Changing an antibody Fv against Cx9C motif-containing protein 4

The surface covered by this binder was mostly helical, with a few loop residues, and mixed hydrophobic side chains with polar and charged ones. It belonged to Cx9C motif-containing protein 4 from Phasianidae. Every complex described here was modelled, and every binding outcome was a prediction from those models rather than a measurement.

The target sequence was: MSQKDPCQKQACEIQKCLQANNYVESKCEAVLREMRKCCARYPKGRSICCSGFEKEEREKRKATSEGIPPPPQ

The starting Fv was: VH: EVQLVQSGAEVKKPGSSVKVSCKASGGTFKPIEYSWVRQAPGQGLEWMGGILRIIGMPNYAQKFQGRVTITADESTSTAYMELSSLRSEDTAVYYCARLDVKNGKPIYSWGQGTLVTVSS VL: NFMLTQPHSVSESPGKTVTISCTRSSGSIGDELVYWYQQRPGSAPTTVIYRNTNRLSGVPDRFSGSIDSSSNSASLTISGLKTEDEADYYCQSYPDGSIEAVFGGGTKLTVL

Predicted complex (target, then binder):
Amino acid sequence: MSQKDPCQKQACEIQKCLQANNYVESKCEAVLREMRKCCARYPKGRSICCSGFEKEEREKRKATSEGIPPPPQ
Amino acid sequence: EVQLVQSGAEVKKPGSSVKVSCKASGGTFKPIEYSWVRQAPGQGLEWMGGILRIIGMPNYAQKFQGRVTITADESTSTAYMELSSLRSEDTAVYYCARLDVKNGKPIYSWGQGTLVTVSS
Amino acid sequence: NFMLTQPHSVSESPGKTVTISCTRSSGSIGDELVYWYQQRPGSAPTTVIYRNTNRLSGVPDRFSGSIDSSSNSASLTISGLKTEDEADYYCQSYPDGSIEAVFGGGTKLTVL
């Protein structure tokens, strides 16, 4: 029996949407929004599927000059 | 434009592990996905798995679940595939492939392949 | 057991047209996107067709992809055959609702 990531369903929906839409994220905003909601429920590395979103959020805060605490190692 | 260079050929004993690297150069855009595909001598192509940047979690073919690990290091533009518990039927050429999108069009790049020979 | 079935080999003379079929074993061919790859002897594969019918940049327009719902298959058609087209050709798609890529068995094209 394999372990499941808590946001795996949302991650799969993103993959399918991106495949269908030539990887144009703006055409997949609904599924991206659902993934963001799931990732908010499982912060700080509690969902491996969310690592890309957590990285994007860290980079966004860095770019707007607001400090983001470093993630735990 | 984007060029993928893989690590060199390897000869391995059954039961050991191999880790193949795939370094990208020539591009400045972020990859969408790295994929790993293998080809046994005289056989067809077989998808092993891939890693999608935005998700950060690899997906594996069920056949390889538990034996393969796929990772990517953005700071070095290098993807890795590690296959453990090697058997003679794992003798194959291992290819990496990379998907990029530029101006709404996909760019597919393939590495030159890495021969892994598993012999007792 | 999801499969994509291709003929083992096809051959045709230079200047002629060849069609390589890729038949889906379960579900409908139109349900998931189809990709085509070329592999010349001793070389890595290259991607030729993405998302059923689109040629990648640099692929000659004599290569075309198509979908046929009545035979539940995809096809790669190469017109104006050249000796440089001699290669193995693979289709690839996905089982319904899956992100697991599955390749066809491959077709050896001989240009005589």
């Amino acid at each position: 029996m394999s372990q499941k990531d808590p946001c795996q369903k949302q991650a799969c929906e993103i993959q399918k949407c991106l495949q269908a839409n030539n990887y144009v994220e703006s055409k997949c905003e609904a599924v991206l929004r659902e993934m963001r909601k799931c990732c908010a429920r499982y912060p700080k590395g509690r969902s491996i599927c969310c690592s890309g979103f957590e990285k994007e959020e860290r980079e966004k805060r860095k770019a707007t000059s607001e400090g983001i605490p470093p993630p735990p190692q | 434009e984007v060029q993928l260079v893989q690590s060199g050929a390897e000869v391995k004993k059954p039961g050991s592990s191999v880790k193949v690297s795939c370094k990208a150069s020539g591009g400045t855009f972020k990859p969408i996905e790295y994929s790993w595909v293998r080809q046994a001598p005289g056989q067809g192509l077989e998808w092993m798995g891939g890693i999608l940047r935005i998700i950060g979690m690899p997906n594996y073919a069920q056949k390889f679940q538990g034996r393969v690990t796929i990772t990517a290091d953005e700071s070095t533009s290098t993807a890795y595939m590690e296959l453990s518990s090697l058997r003679s039927e794992d003798t194959a050429v291992y290819y990496c492939a990379r998907l990029d999108v530029k101006n709404g069009k996909p760019i597919y790049s393939w590495g030159q392949g890495t021969l892994v020979t598993v012999s007792s | 057991n999801f499969m994509l079935t291709q003929p083992h080999s096809v051959s045709e003379s230079p200047g002629k047209t060849v069609t390589i079929s890729c038949t889906r074993s379960s579900g409908s061919i139109g349900d998931e996107l189809v990709y085509w790859y070329q592999q010349r002897p001793g070389s890595a594969p290259t991607t030729v067709i993405y998302r059923n019918t689109n040629r990648l940049s640099g692929v000659p327009d004599r290569f075309s992809g198509s979908i046929d719902s009545s035979s539940n298959s995809a096809s790669l058609t190469i017109s104006g055959l050249k000796t440089e087209d001699e290669a193995d050709y693979y289709c690839q798609s996905y089982p319904d609702g899956s992100i697991e890529a599955v390749f066809g068995g491959g077709t050896k094209l001989t240009v005589l």

Binder residues carry H: for the heavy chain or L: for the light chain, and target residues have no prefix. Numbering runs sequentially along each chain, without an antibody scheme. Each candidate was made from, and compared with, the template, meaning the best design so far. The first template was the starting Fv, which could not be placed reliably on the target.

The first candidate combined H:Ile32Val in CDR-H1 with H:Arg53Glu and H:Ile55Thr in CDR-H2, and was predicted to be tolerated, with no real gain. H:Val32 rested against Tyr23 and H:Thr55 made a backbone hydrogen bond to Ser51, while H:Glu53 found no lasting partner. These contacts brought no advantage, and the template stayed.

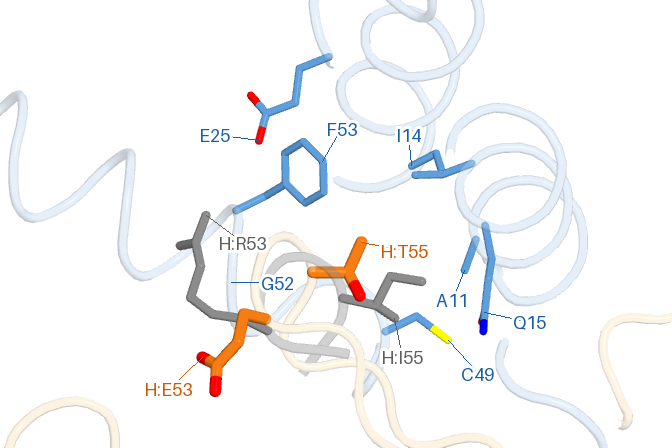
H:Ile55Thr and H:Arg53Glu are shown near Ile14, Glu25 and Phe53, with old side chains gray, new ones orange and target residues blue. Throughout, dashed lines are the polar contacts of just the one model drawn; some don't hold up in repeat predictions, and the text doesn't count them.

Next came H:Glu33Arg, H:Leu99Val and L:Gly97His, together predicted to be neutral. They reversed a charge in CDR-H1, shortened a hydrophobic side chain in CDR-H3 and added a ring to CDR-L3. The binder's position remained uncertain, and none was kept.

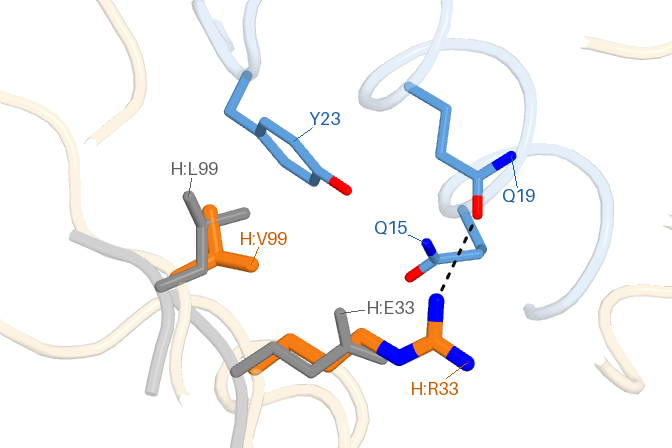
H:Glu33Arg and H:Leu99Val appear with Gln15, Gln19 and Tyr23.

Pairing H:Val101Ser in CDR-H3 with L:Leu56Phe in CDR-L2 was predicted to be tolerated. Neither the small hydroxyl nor the new aromatic ring engaged the target consistently, and the template was unchanged.

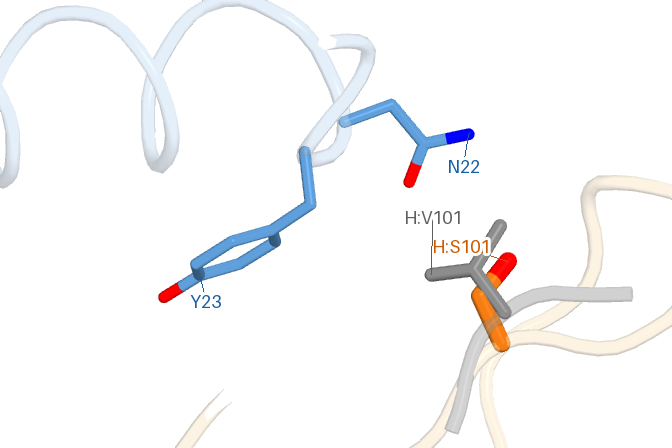
H:Val101Ser is shown beside Asn22 and Tyr23.

H:Glu33Phe, H:Ile55Phe and L:Ile99Asp were predicted to be damaging as a set. Aromatic bulk entered the heavy-chain loops while an acid replaced a hydrophobic residue in CDR-L3. With neither design reliably placed, contacts could not explain the decline.

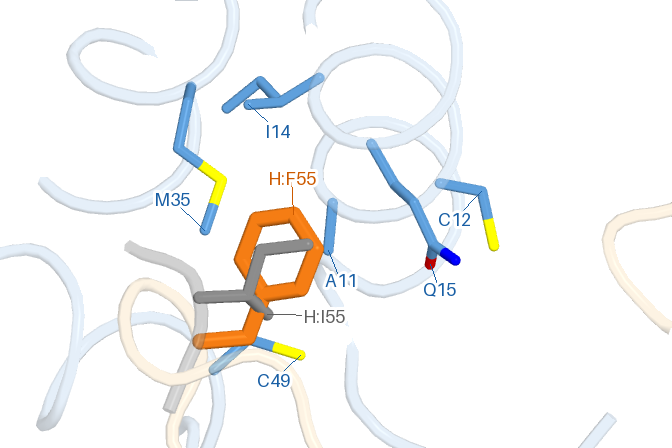
H:Ile55Phe is drawn with Ala11, Ile14, Met35 and Cys49.

For H:Ile54Met and H:Gly56Phe in CDR-H2, with the framework change L:Tyr50Asn, the prediction was neutral. The loop traded a flexible glycine for a large ring and the framework lost one, but no dependable binding mode emerged.

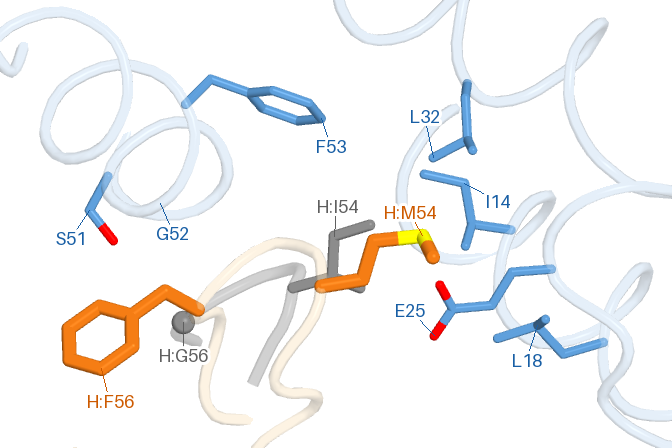
H:Ile54Met and H:Gly56Phe appear with Leu18, Leu32, Gly52 and Phe53.

Another candidate carried H:Ile55Val, H:Gly104Asp and L:Gly97Tyr, and was predicted to be tolerated. Trimming the CDR-H2 isoleucine and giving side chains to glycines in CDR-H3 and CDR-L3 left the placement unresolved, so the template stood.

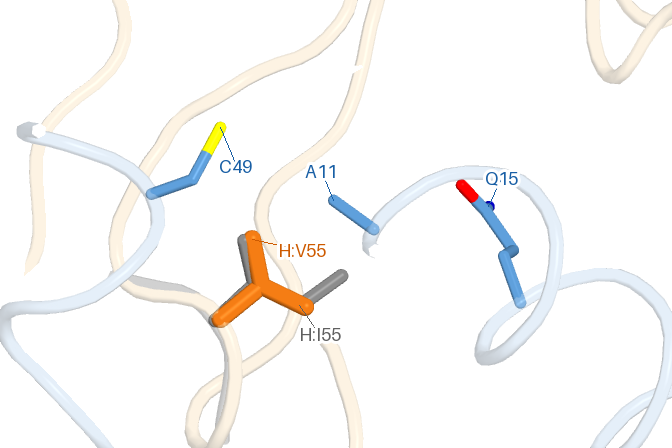
H:Ile55Val is shown with Ala11, Gln15 and Cys49.

The combination of H:Glu33Thr and H:Ile54Tyr was predicted to be damaging. It removed a charge from CDR-H1 and enlarged a CDR-H2 side chain, but the model was too uncertain to reveal why that hurt.

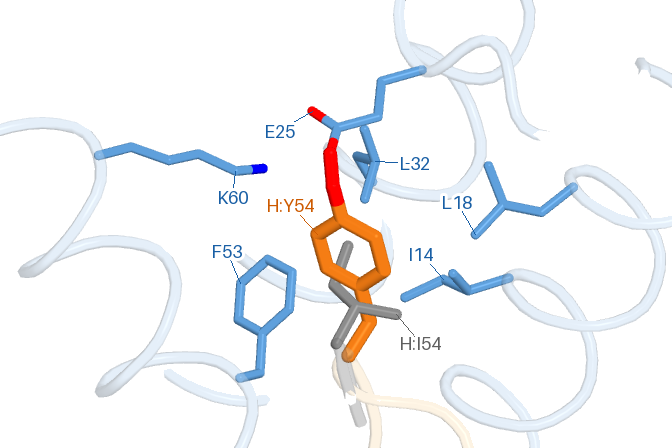
H:Ile54Tyr is drawn with Leu18, Glu25, Leu32 and Phe53.

H:Ile55Met with L:Ile99Leu was predicted to be strongly advantageous. Where the template had lacked a reliable position, this candidate had a defined one. H:Met55 lay against Leu32, Met35, Arg36 and Phe53, and its backbone hydrogen-bonded to that of Phe53. In CDR-L3, L:Leu99 covered Ala11, Cys12 and Gln15.

Isoleucine branches right beside the backbone, whereas methionine is long, unbranched and flexible, which plausibly let it reach this largely hydrophobic patch on the helices. The changes arrived together, so neither could take sole credit. Both went into the new template.

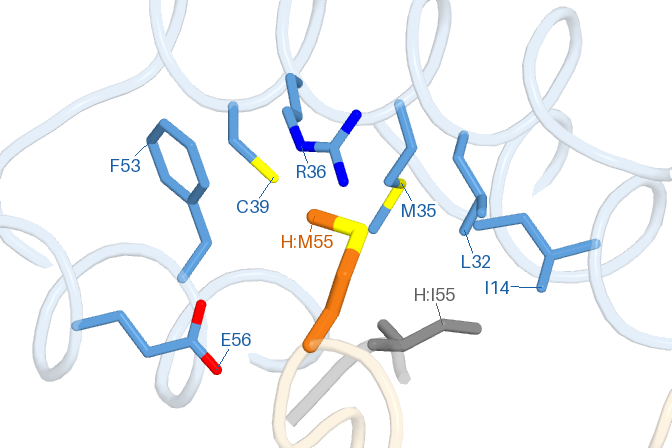
H:Ile55Met is shown with Leu32, Met35, Arg36 and Phe53, the old binder laid onto the new pose.

On that background, H:Lys30Arg, H:Arg53Gln and H:Val101Ser were predicted to be damaging. The salt bridge from H:Arg53 to Glu25 disappeared, although H:Arg30 formed one in its place. H:Ser101 exchanged valine's packing against Tyr23 for a hydrogen bond to the Asn22 backbone. Elsewhere, H:Glu33 lost its hydrogen bond to Gln15 and H:Met55 left Arg36. The new polar contacts apparently did not repay these losses.

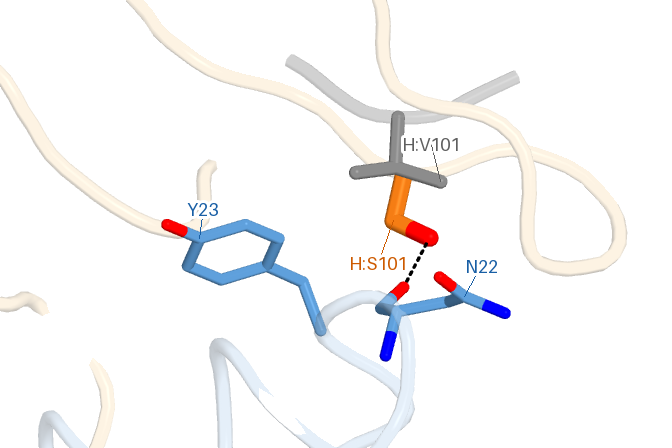
H:Val101Ser appears with Asn22 and Tyr23.

With H:Leu52Ala, L:Tyr35Asp and L:Ser98Arg, the predicted effect was severely damaging. H:Leu52 had packed against Leu18, whereas alanine only grazed Gln15, and H:Met55 lost Leu32. L:Asp35 gave up a faint contact with Gln19, and L:Arg98 brushed Lys16 where serine had brushed Cys12. A new salt bridge from L:Glu32 to Lys16 did not rescue the candidate. Lost hydrophobic packing was a likely cause, though the added charges may have contributed.

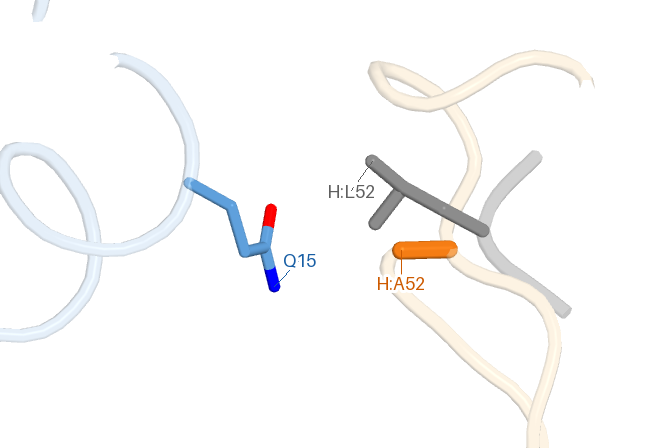
H:Leu52Ala is shown near Gln15, with the old binder superimposed on the new pose.

L:Leu33His in CDR-L1 and L:Gly97Tyr were predicted to be tolerated. Histidine skimmed Gln19 just as leucine had, and tyrosine added Glu13 to glycine's glancing contacts with Cys12 and Lys16. H:Gln65 also reached Ile48. Both rings seemed to remain peripheral, and neither was retained.

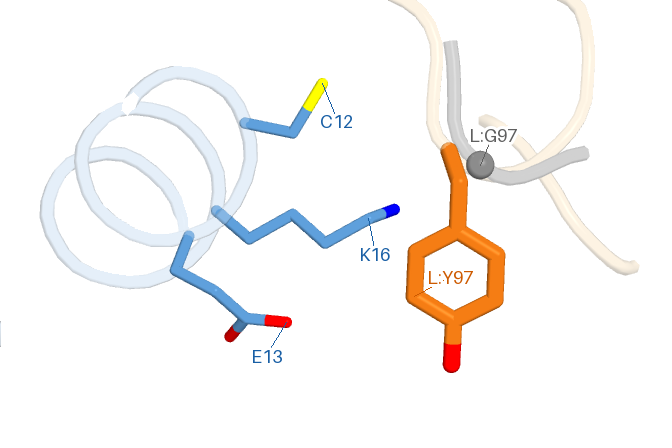
L:Gly97Tyr is drawn with Cys12, Glu13 and Lys16.

The candidate bearing L:Glu32Arg, L:Leu33Phe and L:Gly97Asp was predicted to be advantageous. L:Glu32 had hardly met Lys16, but arginine lay along it and hydrogen-bonded to Gln15 and Gln19. L:Phe33 turned a marginal touch on Gln19 into packing against Gln19 and Ala20, while L:Asp97 only brushed Gln8 and Cys12. Nearby, L:Tyr94 settled against Gln15 and L:Asp96 gained a backbone hydrogen bond to Lys16, although H:Glu33 lost its bond to Gln15.

Arginine offers a long stem tipped with hydrogen-bond donors, which suits exposed glutamines, and phenylalanine offers a broad face to a helix. Closer coverage by CDR-L1 was therefore a reasonable explanation. All three changes were carried forward in the template.

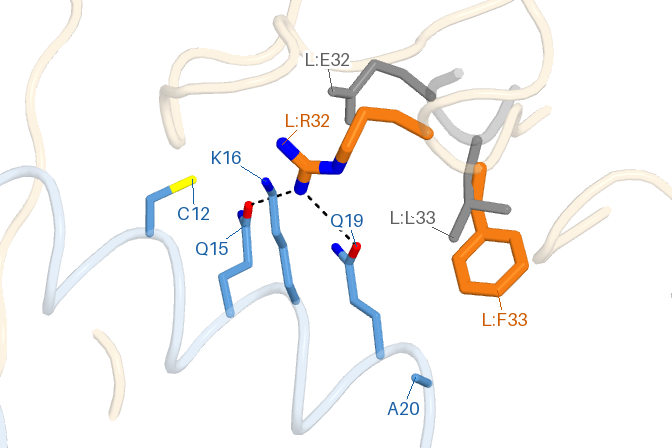
L:Glu32Arg and L:Leu33Phe appear with Gln15, Lys16, Gln19 and Ala20.

Two reversions, H:Met55Ile and L:Phe33Leu, were predicted to be damaging. Isoleucine kept the backbone bond to Phe53 but sat on Ala11 and Ile14, away from the methionine's patch. The binder shifted, and H:Met57 left Ala11, Ile14 and Met35 while gaining Ile48. L:Leu33 held Gln19 but lost Ala20. New contacts from H:Leu52 to Gln15 and from L:Arg51 to the Ala20 backbone did not compensate. This suggested that the backbone bond alone could not keep CDR-H2 seated as before.

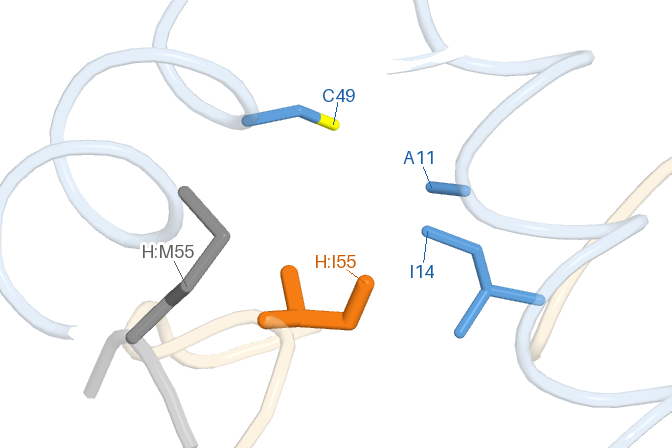
H:Met55Ile is shown with Ala11, Ile14 and Cys49, the old binder overlaid on the new pose.

The prediction for H:Ile54Val, H:Gly56Asn and L:Phe33Tyr was neutral. Valine preserved packing against Glu25 and Leu32 and added Leu18. Asparagine replaced glycine's backbone bond to Gly52 with packing there and a hydrogen bond to Glu56. Tyrosine kept Gln19 but not Ala20, while H:Arg53 lost its salt bridge and H:Met57 lost Cys49. Gains and losses seemed to cancel, and the template stayed.

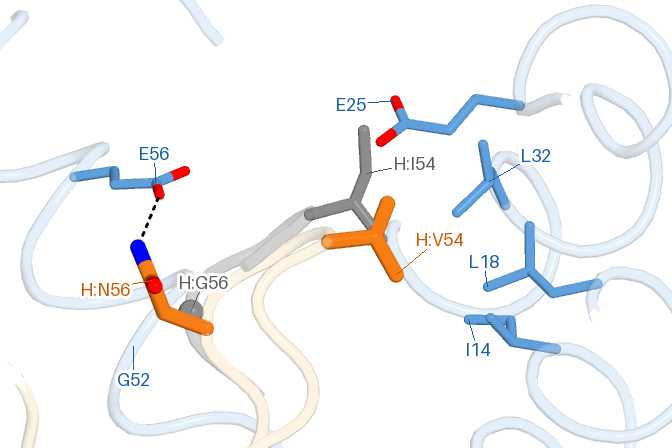
H:Ile54Val and H:Gly56Asn are drawn with Leu18, Glu25, Leu32, Gly52 and Glu56.

H:Arg53Pro together with L:Leu99Val was predicted to be severely damaging. The Glu25 salt bridge vanished, and neighbouring H:Leu52 came off Leu18. The shorter L:Val99 retained Cys12 and Gln15 but missed Ala11. Since the previous candidate had lost the same bridge without penalty, proline's constraint on the CDR-H2 backbone may have mattered more than the missing charge, though the valine could not be excluded.

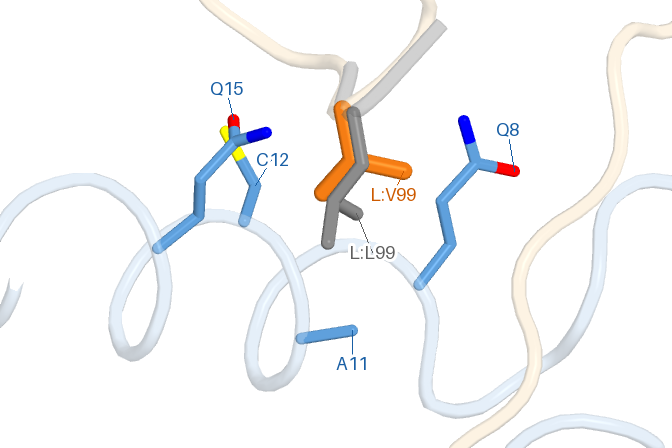
L:Leu99Val appears with Gln8, Ala11, Cys12 and Gln15.

Introducing H:Met57Trp and L:Arg32Glu was predicted to be damaging. H:Met57 had fitted among Ala11, Ile14, Met35 and Cys49, but tryptophan, probably too bulky for that space, lay on Ser51 and Gly52. The binder moved, with H:Met55 leaving Leu32, Met35 and Arg36 for Ala11 and Ile14, and L:Arg51 bonding to the Ala20 backbone. L:Glu32 formed a salt bridge with Lys16 but forfeited arginine's hydrogen bonds to Gln15 and Gln19.

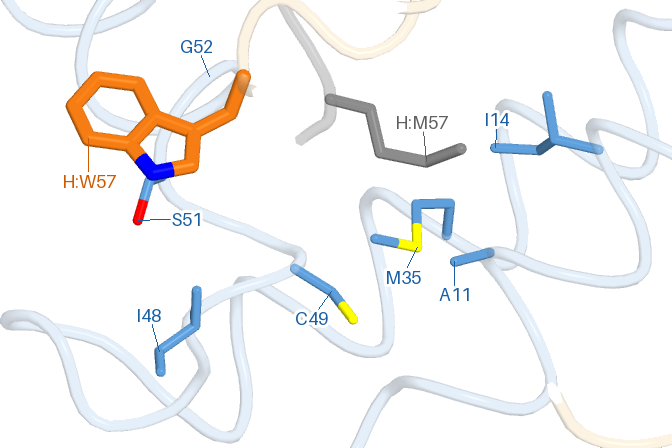
H:Met57Trp is shown with Ala11, Ile14, Met35, Cys49, Ser51 and Gly52.

H:Gly56Asn and L:Leu99Asn were predicted to be tolerated, leaving the template in place. H:Asn56 again traded the Gly52 backbone bond for packing and a bond to Glu56. L:Asn99, similar to leucine in shape, stayed against Cys12 and Gln15 and hydrogen-bonded to the Ala11 backbone. Around them, H:Glu33 regained Gln15, L:Asp97 paired with Lys4, and H:Ile54 exchanged Leu32 for Leu18. These contacts may have offset the loss of the H:Arg53 bridge and of H:Met57 packing against Cys49.

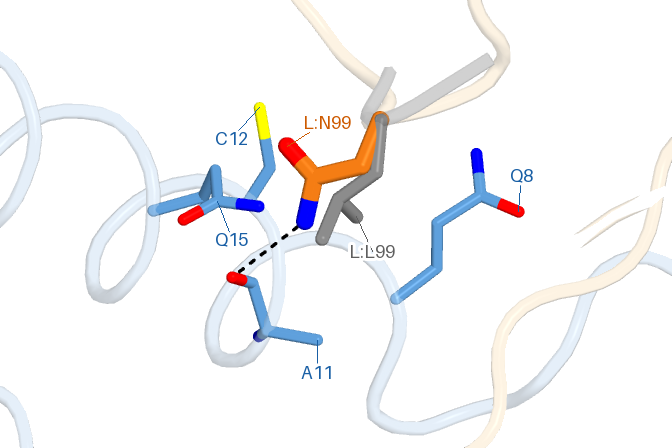
L:Leu99Asn is drawn with Gln8, Ala11, Cys12 and Gln15.

A candidate with H:Arg53Lys and H:Pro58Gly was predicted to be damaging. Lysine kept the positive charge but did not hold Glu25, which paired with H:Lys30 instead. Glycine lost proline's packing against Ile48 and Cys49. H:Met55 withdrew from Leu32, Met35 and Arg36 toward Ala11, and H:Met57 picked up Ser51. Replacing a rigid residue with a flexible one may have loosened the loop, although the two changes were not separated.

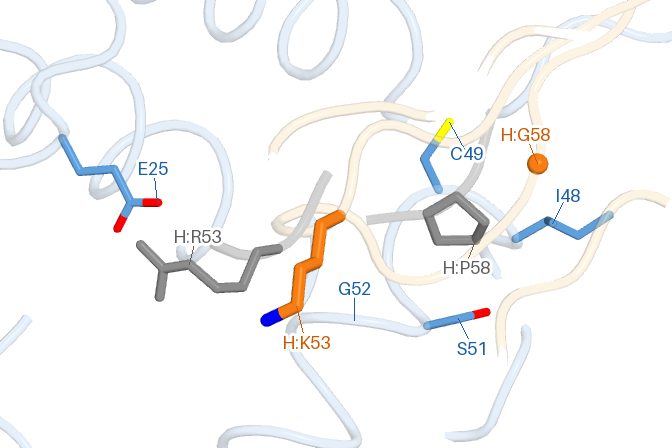
H:Pro58Gly and H:Arg53Lys appear with Glu25, Ile48 and Cys49.

The best design overall carried H:Ile55Met, L:Glu32Arg, L:Leu33Phe, L:Gly97Asp and L:Ile99Leu. Together these were predicted to be strongly advantageous over the start, and the interface was modelled with confidence.

Its sequence was: VH: EVQLVQSGAEVKKPGSSVKVSCKASGGTFKPIEYSWVRQAPGQGLEWMGGILRIMGMPNYAQKFQGRVTITADESTSTAYMELSSLRSEDTAVYYCARLDVKNGKPIYSWGQGTLVTVSS VL: NFMLTQPHSVSESPGKTVTISCTRSSGSIGDRFVYWYQQRPGSAPTTVIYRNTNRLSGVPDRFSGSIDSSSNSASLTISGLKTEDEADYYCQSYPDDSLEAVFGGGTKLTVL

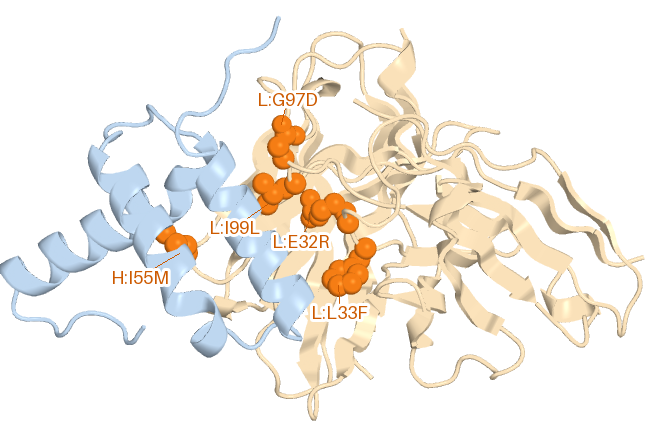
The whole final complex is shown with the target pale blue, the binder pale orange and the side chains that differ from the start as orange spheres.

The predictions favored a largely hydrophobic CDR-H2 at the heart of the interface. Flexible H:Met55 reached Leu32, Met35, Arg36 and Phe53, while H:Met57 occupied the space among Ala11, Ile14, Met35 and Cys49. H:Leu52 covered Leu18, H:Pro58 and H:Tyr60 met Ile48, and the loop backbone bonded to Gly52 and Phe53. In the combinations tried, valine could replace H:Ile54 and asparagine could replace H:Gly56. H:Arg53 appeared worth keeping, even though its bridge to Glu25 was sometimes dispensable.

Around that core, the models favored aliphatic H:Ile32, H:Leu99 and H:Val101 against Tyr23, a long hydrogen-bond donor such as L:Arg32 for Gln15 and Gln19, and an aromatic ring such as L:Phe33 over Gln19. At L:Leu99, shape seemed to count for more than hydrophobicity, since asparagine also served. Although always tested alongside other changes, the things the predictions advised against were shrinking H:Leu52, putting proline in place of H:Arg53, returning H:Met55 to isoleucine, enlarging H:Met57 to tryptophan and replacing H:Pro58 with glycine. Where H:Met55 lost part of its patch, a new salt bridge elsewhere never restored the predicted binding.